# Reviewing a minibinder for the Moraxella lacunata DUF4304 protein

The binder covered a broad surface of the DUF4304 domain-containing protein from Moraxella lacunata: a tyrosine-rich stretch of strands and loops, with an arginine-rich patch on one side and helices on the other. All structures and binding effects here were computed, and none should be taken as experimental findings.

Target sequence: MTPKEIFIQGCQTIASQFPDFKATRQGRTLSRKSQNHLLEFSISFETSRRNYSGSVTIMPYIAICPTKAFKEQLSSYQLLDDDLCFYSNHLGYINPRQEYYEWNLAGASFHHSVDEISKQIKQYVLPIFELFENPQSAIEFLINHGTKFHAHIKTLDYSPVYFILGLGTKAQINEFIIHYIKSSGYKGKFIRAYQTLKALPKEHIAATSSSFVGEIILKDMIINDIDMTF

Starting binder, 80 residues: DEVKPNRIMRRFIMFLLQHYLDRASSDDDGDDDGDDDDEEEVRKLKRELMREIEDFLDSDDISEDDEKEFKKILKELRKQ

Computed backbone of the complex, before any changes:
Amino acid sequence: MTPKEIFIQGCQTIASQFPDFKATRQGRTLSRKSQNHLLEFSISFETSRRNYSGSVTIMPYIAICPTKAFKEQLSSYQLLDDDLCFYSNHLGYINPRQEYYEWNLAGASFHHSVDEISKQIKQYVLPIFELFENPQSAIEFLINHGTKFHAHIKTLDYSPVYFILGLGTKAQINEFIIHYIKSSGYKGKFIRAYQTLKALPKEHIAATSSSFVGEIILKDMIINDIDMTF
Amino acid sequence: DEVKPNRIMRRFIMFLLQHYLDRASSDDDGDDDGDDDDEEEVRKLKRELMREIEDFLDSDDISEDDEKEFKKILKELRKQ
Repeated sequence: MTPKEIFIQGCQTIASQFPDFKATRQGRTLSRKSQNHLLEFSISFETSRRNYSGSVTIMPYIAICPTKAFKEQLSSYQLLDDDLCFYSNHLGYINPRQEYYEWNLAGASFHHSVDEISKQIKQYVLPIFELFENPQSAIEFLINHGTKFHAHIKTLDYSPVYFILGLGTKAQINEFIIHYIKSSGYKGKFIRAYQTLKALPKEHIAATSSSFVGEIILKDMIINDIDMTF
Repeated sequence: DEVKPNRIMRRFIMFLLQHYLDRASSDDDGDDDGDDDDEEEVRKLKRELMREIEDFLDSDDISEDDEKEFKKILKELRKQ
């Protein structure tokens, strides 16, 4: 089998274990919509163009993104990110290792890698998707824990603020951002950036370059007249 | 409707890049808590970011525009 055929076989073998998900791109993408049709849950498998018979790389990524129906709920807002996503991550930063990792599908590694990836999706990824099935439960989790969906997760993501923008209250948006600021260590940068951006005409805010992670949140809130309380 | 090839990977790499750039310039924060553990975490983040970029550049469906852009980014990271 060629390296590409081995990769596709790996993707299809993993996909066979998740029948609730639609497999596209020959198994490279698994997706389903949430029960309320507002979210798309996806898992994608990436590979190298430099694979050979001894090394066939598979790199699993996950995302929670708005559907068209959700984007309609945001249609009154002017948001700077035109490729909006509520959460995305590499499987290695969701599992207990908390580090970049790539699996090998070549030779004797095939079955172990497929089994390990499938097990980790079931154990660590599907519970995250399930949390988002109930918007109010998800919002309550996010404002209290951010994106630390498992006790071992060290990374933070500001992107769920847009999920709360669509389905929550302004108070809940503020609670999430306060939690993110406190946990991120960016408090001073956030306060200074907010004061600087708020002094600008709204039409100039989009043209400024972002100088730190999460600054786009401040821009979107100011542009859309959502007052922030730090 | 269809997930674009490597869209999620690209998005995650851009997120990591922004995190790294912010952490590498954290002295702009006004807090002078230059802990040795913080320097170690920045080095680890840089290594993880460079590995992700290298894998993206080797991705089987990378566009020519992305290849050009990320080769430049990787070159700049190696200078640091």

The binder's first helix ran from target Y61 toward Y186, its second lay against target Y100, and the following loop met target R25, R28 and R49. Each design was compared with the baseline, the best design up to that point. Substitutions always refer to the binder.

## 1. D22R and D58E

Binder D22, in the first helix, hydrogen-bonded to target Y186 and formed a salt bridge with K189. D58, in the second, paired with target R50. Together, D22R and D58E had essentially no effect on predicted binding, and the baseline stayed.

The binder adopted a different pose, with R22 against target L156 and E58 only grazing R49. The similar result therefore said little about the value of the original salt bridges.

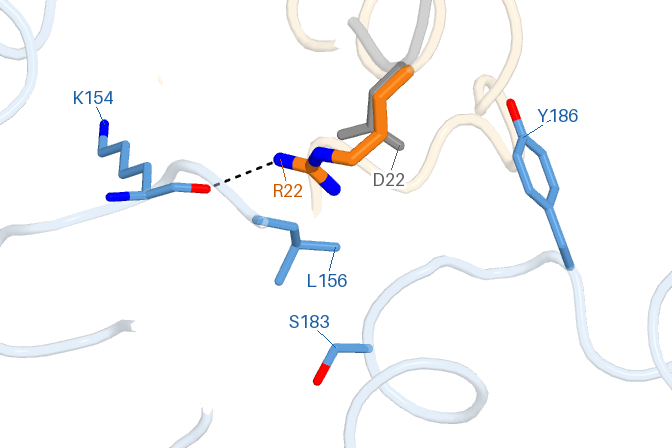
D22R near target L156 and Y186, with the old binder laid onto the new pose (old side chain gray, new orange, target residues blue). In every panel, a dashed line is a polar contact in that particular model; a bond that most other predictions lack is treated as absent in the text.

## 2. M9Q and K44Y

Binder M9, in the first helix, rested against target E46, M59 and Y61, while K44, in the second, hardly reached target Q98 and E99. When modeled, M9Q with K44Y appeared to enhance binding, and this became the baseline.

Q9 stayed against target E46 and Y61 and added a hydrogen bond to Y61. Y44 bonded to the target's Q98 backbone and leaned on K154. Both side chains combine reach with a polar tip, so either could have helped.

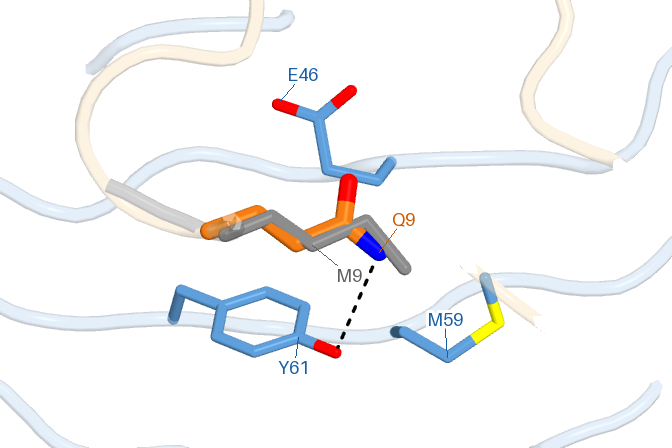
M9Q beside target E46, M59 and Y61.

## 3. R23E and R51Y

Binder R23, in the first helix, bonded to the target's S184 backbone and lay against Y186. R51, in the second, rested on target Y100. With R23E and R51Y applied, predicted binding went down sharply, and both were dropped.

No reliable pose emerged. Glutamate cannot donate a hydrogen bond to a backbone carbonyl, and tyrosine removed a positive charge near target E99, but neither explanation was tested alone.

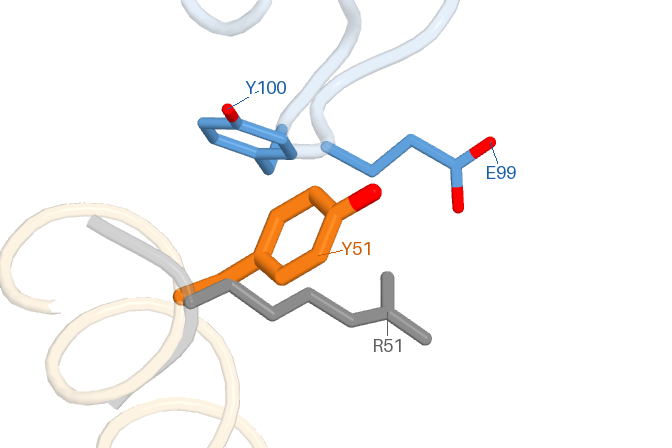
R51Y near target E99 and Y100, with the variant laid onto the earlier pose.

## 4. R11F and E67L

Binder R11, in the first helix, hydrogen-bonded to target S159 and the C85 backbone. E67, in the third, formed a salt bridge with target R49. Relative to the baseline, R11F with E67L greatly weakened the predicted association and was not kept.

The model could not place the binder with confidence. Both substitutions removed polar interactions, and phenylalanine plausibly suited the acidic loop around target D81 and D83 poorly.

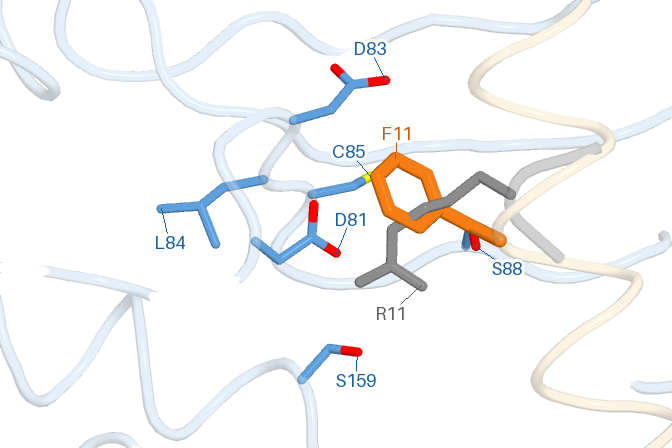
R11F among target D81, D83, C85 and S159.

## 5. E52P and D61Y

Binder E52, in the second helix, hydrogen-bonded to target Y61 and H90, alongside Y93 and Y100. Loop residue D61 paired with target R25 and R28. E52P and D61Y severely weakened predicted binding, so the baseline held.

No dependable pose was found. Proline tends to disrupt helices, and tyrosine lacks the charge that complemented the arginines, so either might have been enough.

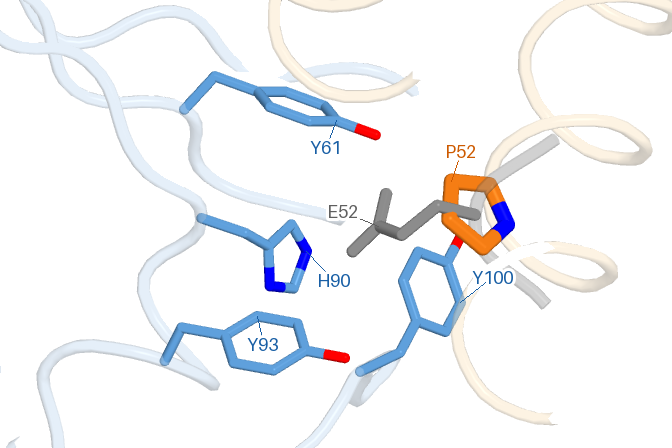
E52P beside target Y61, H90, Y93 and Y100.

## 6. Q9N and E52Y

Binder Q9 and E52 both hydrogen-bonded to target Y61, from neighboring helices. The modeled combination of Q9N and E52Y appeared to impair binding greatly and was discarded.

The binder's placement was uncertain. Asparagine may have been too short to reach target Y61, while another tyrosine may have crowded the aromatic cluster.

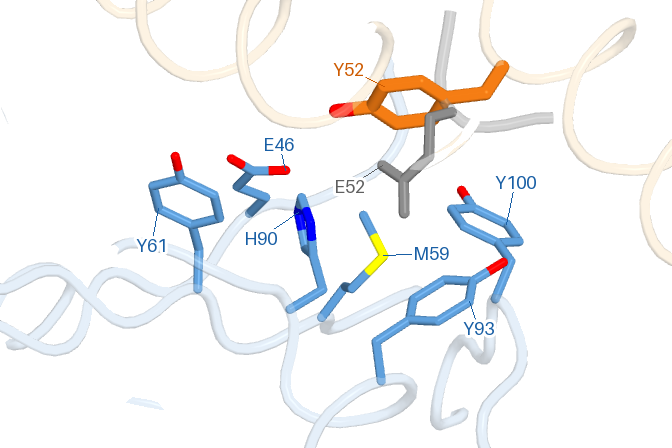
E52Y among target Y61, H90, Y93 and Y100.

## 7. R23I and E67Q

Binder R23 touched target S184 and Y186, and E67 paired with target R49. When R23I and E67Q were applied, expected binding fell steeply, and neither was retained.

There was no trustworthy complex to inspect. Isoleucine branches close to the backbone and may have fitted poorly beside target Y186, while glutamine gave up the salt bridge. The cause remained unresolved.

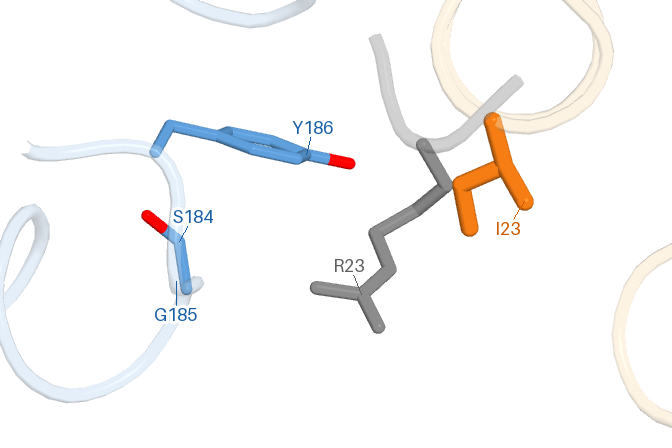
R23I beside target S184, G185 and Y186.

## 8. D55G and D58G

In the second helix, binder D55 hydrogen-bonded to target Y100 but sat near the like-charged E102. D58 engaged target S48, R49 and R50. Relative to the baseline, D55G with D58G strengthened the predicted association, and both were carried forward.

G55 made only marginal contact, and G58 kept just the backbone hydrogen bond to target R49. Relief of repulsion from target E102, or added flexibility at the helix end, may have outweighed the lost side-chain interactions.

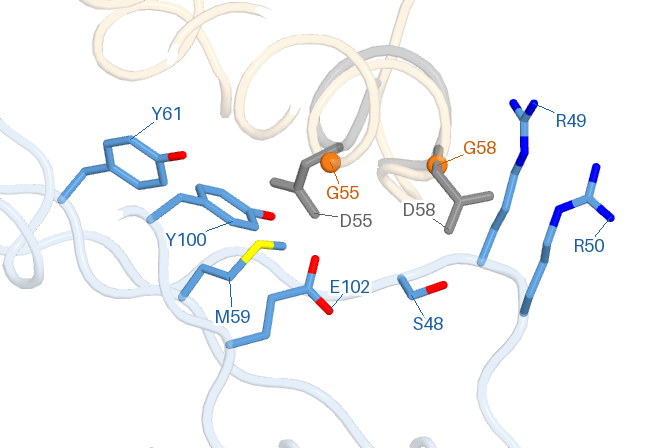
D58G and D55G near target R49, R50, Y100 and E102.

## 9. Y44H and S59D

Binder Y44 bonded to the target's Q98 backbone and touched K154, while loop residue S59 only skirted target E46, T47 and R49. Y44H and S59D markedly weakened predicted binding and were set aside.

H44 lost the tyrosine's contacts. D59 gained a backbone bond to target R49 but brought negative charge close to E46. Shorter reach and repulsion were both plausible causes, and the first helix also lost hydrogen bonds around target Y186.

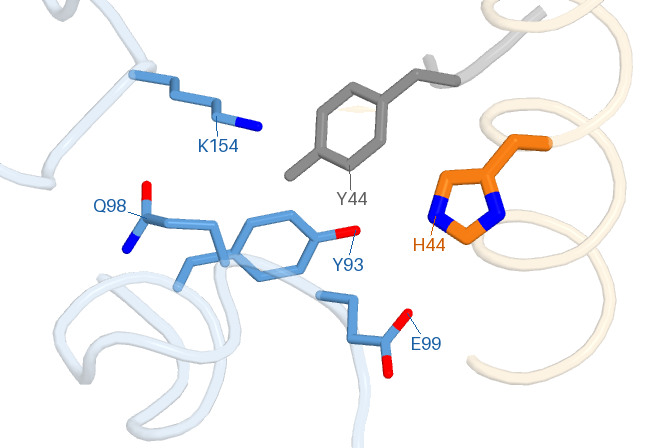
Y44H near target Q98, E99 and K154.

## 10. R11N and L45F

Binder R11 lay against target C85, and L45, in the second helix, scarcely touched target T155. Modeling R11N with L45F suggested badly impaired binding, leaving the baseline in place.

No convincing pose resulted. As in design 4, removing the long, positive R11 accompanied a large loss, although the bulkier F45 could also have contributed.

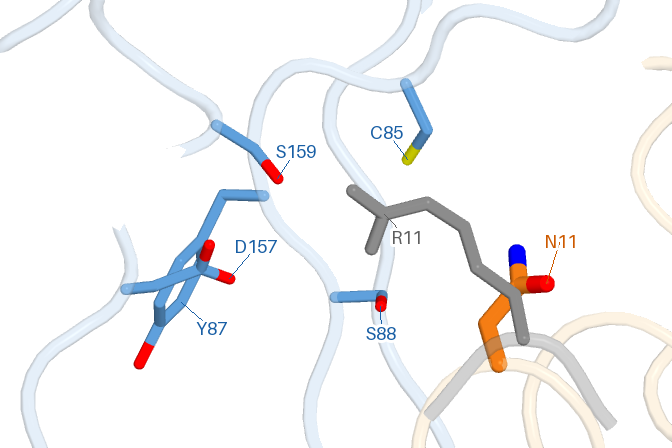
R11N near target C85 and S159, with the variant laid onto the earlier pose.

## 11. D22Y and E67L

Binder D22 now sat against target Y186, F212 and V213, and E67 still paired with target R49. With D22Y and E67L applied, predicted binding stayed about flat, and neither was adopted.

Y22 nestled against target Y186, K189 and F212, while L67 only brushed R49. Aromatic contact may have offset the lost polar bonds. Tolerance of E67L here pointed toward R11F as the problem in design 4, though the baselines differed.

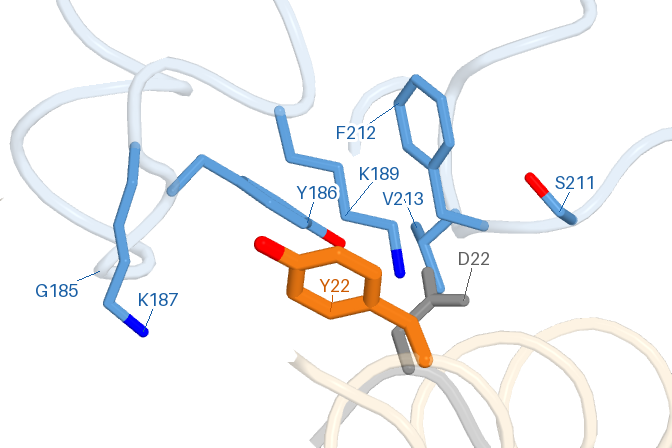
D22Y beside target Y186, K189 and F212.

## 12. V3L, I8V and R23L

Binder V3, in the opening loop, had no lasting target contact. I8, in the first helix, touched target A63, and R23 engaged target S184 and Y186. Against the baseline, V3L, I8V and R23L strengthened the predicted association and formed the new baseline.

L3 remained uninvolved, V8 touched both target Y61 and A63, and L23 lay against target G185 and Y186. Closer nonpolar fit may have helped, though no substitution was isolated. Evidently position 23 did not require arginine's hydrogen bond.

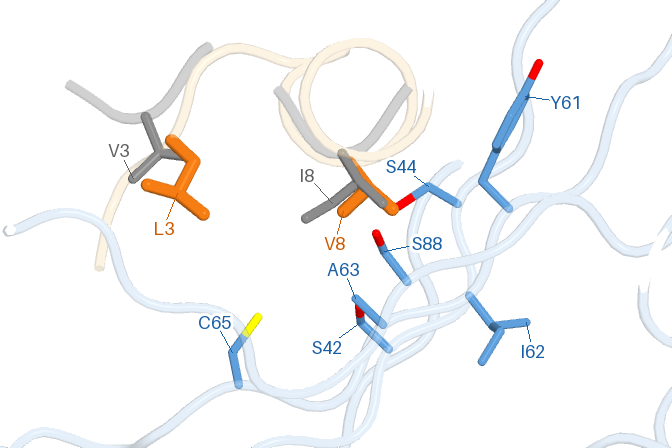
I8V and V3L, shown with target Y61, A63 and S88.

## 13. E48F and E52S

In the second helix, binder E48 hydrogen-bonded to target Y93 and the Y100 backbone, and E52 bonded to target Y61. E48F and E52S greatly weakened predicted binding and were rejected.

F48 touched target Y93 and E99 but lost the Y100 bond. S52 bonded to target Y93 instead of Y61, and binder Q9 also lost its Y61 bond. The tyrosine cluster seemed to prefer long hydrogen-bond acceptors.

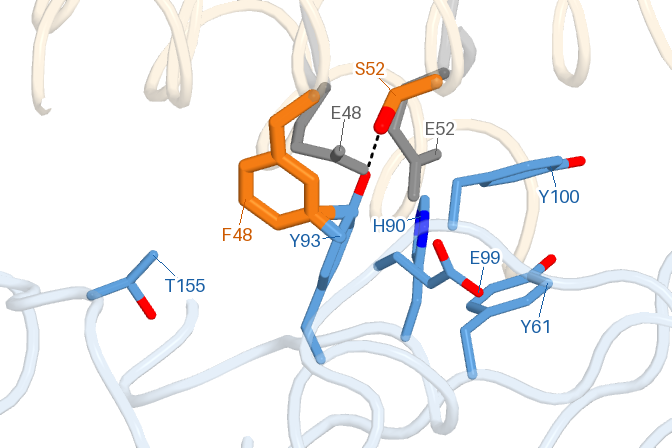
E48F and E52S among target Y61, Y93, E99 and Y100.

## 14. S26A, E52N and D60A

Binder S26, in the first helix, bonded to the target's G185 backbone, E52 bonded to target Y61, and loop residue D60 paired with target R28. Modeled together, S26A, E52N and D60A appeared to impair binding, and the baseline stood.

A26 lost regular contact, and A60 kept its backbone bond to target T47 but not the salt bridge. N52 switched to target Y93, and binder Q9 again lost Y61. Any of these losses could have mattered.

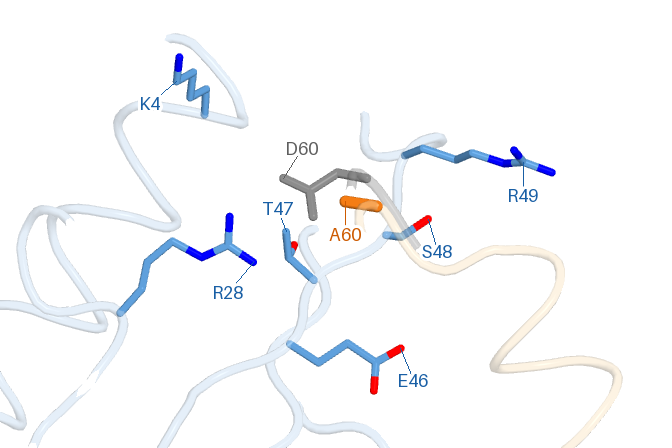
D60A beside target R28, E46, T47 and R49.

## 15. Q9E, L16S and D29E

Along the first helix, binder Q9 touched target E46 and Y61, L16 had no persistent target contact, and D29 paired with target R192. With Q9E, L16S and D29E applied, expected binding dropped steeply, and none was kept.

The pose could not be established. E9 would likely repel target E46, while S16 might have destabilized the binder itself.

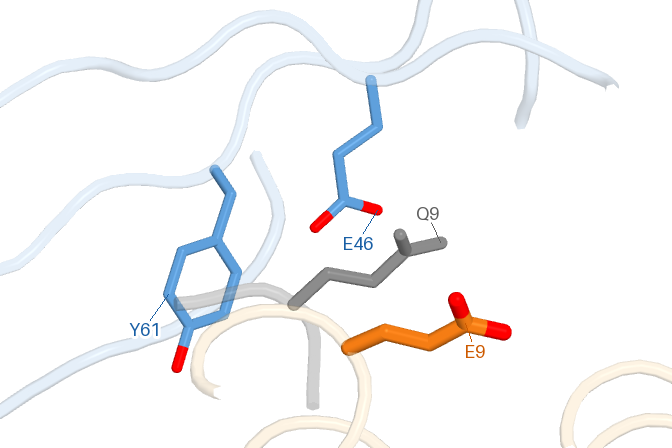
Q9E beside target E46 and Y61.

## The resulting binder and the target's preferences

Design 12 was the best overall, with a confidently modeled interface and far better predicted binding than the start. It carried V3L, I8V, M9Q, R23L, K44Y, D55G and D58G.

Final sequence: DELKPNRVQRRFIMFLLQHYLDLASSDDDGDDDGDDDDEEEVRYLKRELMREIEGFLGSDDISEDDEKEFKKILKELRKQ

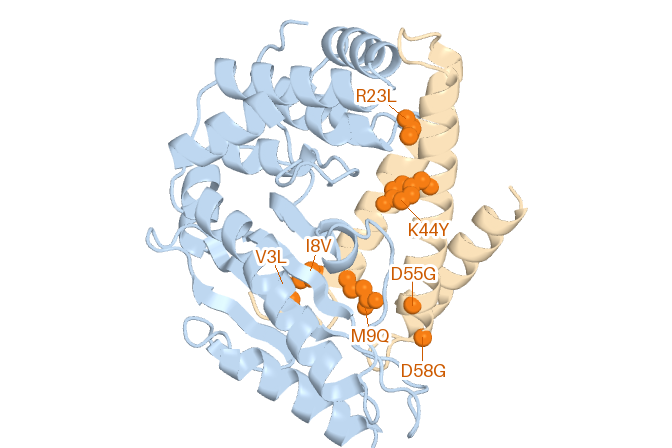
The final complex, with the target pale blue, the binder pale orange and side chains differing from the start as orange spheres.

Because substitutions came in groups, these preferences remain inferences. The predictions favored long polar side chains around target Y61, Y93 and Y100, supplied by binder Q9, E48 and E52. Every design that replaced E52 fared worse. Binder V8 and the unvaried F12 provided nonpolar contact nearby, and Y44 reached target Q98 and K154.

At the edges, the models favored binder R11 by target D81 and D83, leucine at 23 against target Y186, and acidic D60 and D61 facing target R25 and R28. Glycine suited binder positions 55 and 58, while 22 and 67 appeared more tolerant. The predictions argued against adding negative charge near target E46, shortening the side chains that reach target Y61, or replacing the polar partners of the tyrosine cluster with aromatic rings.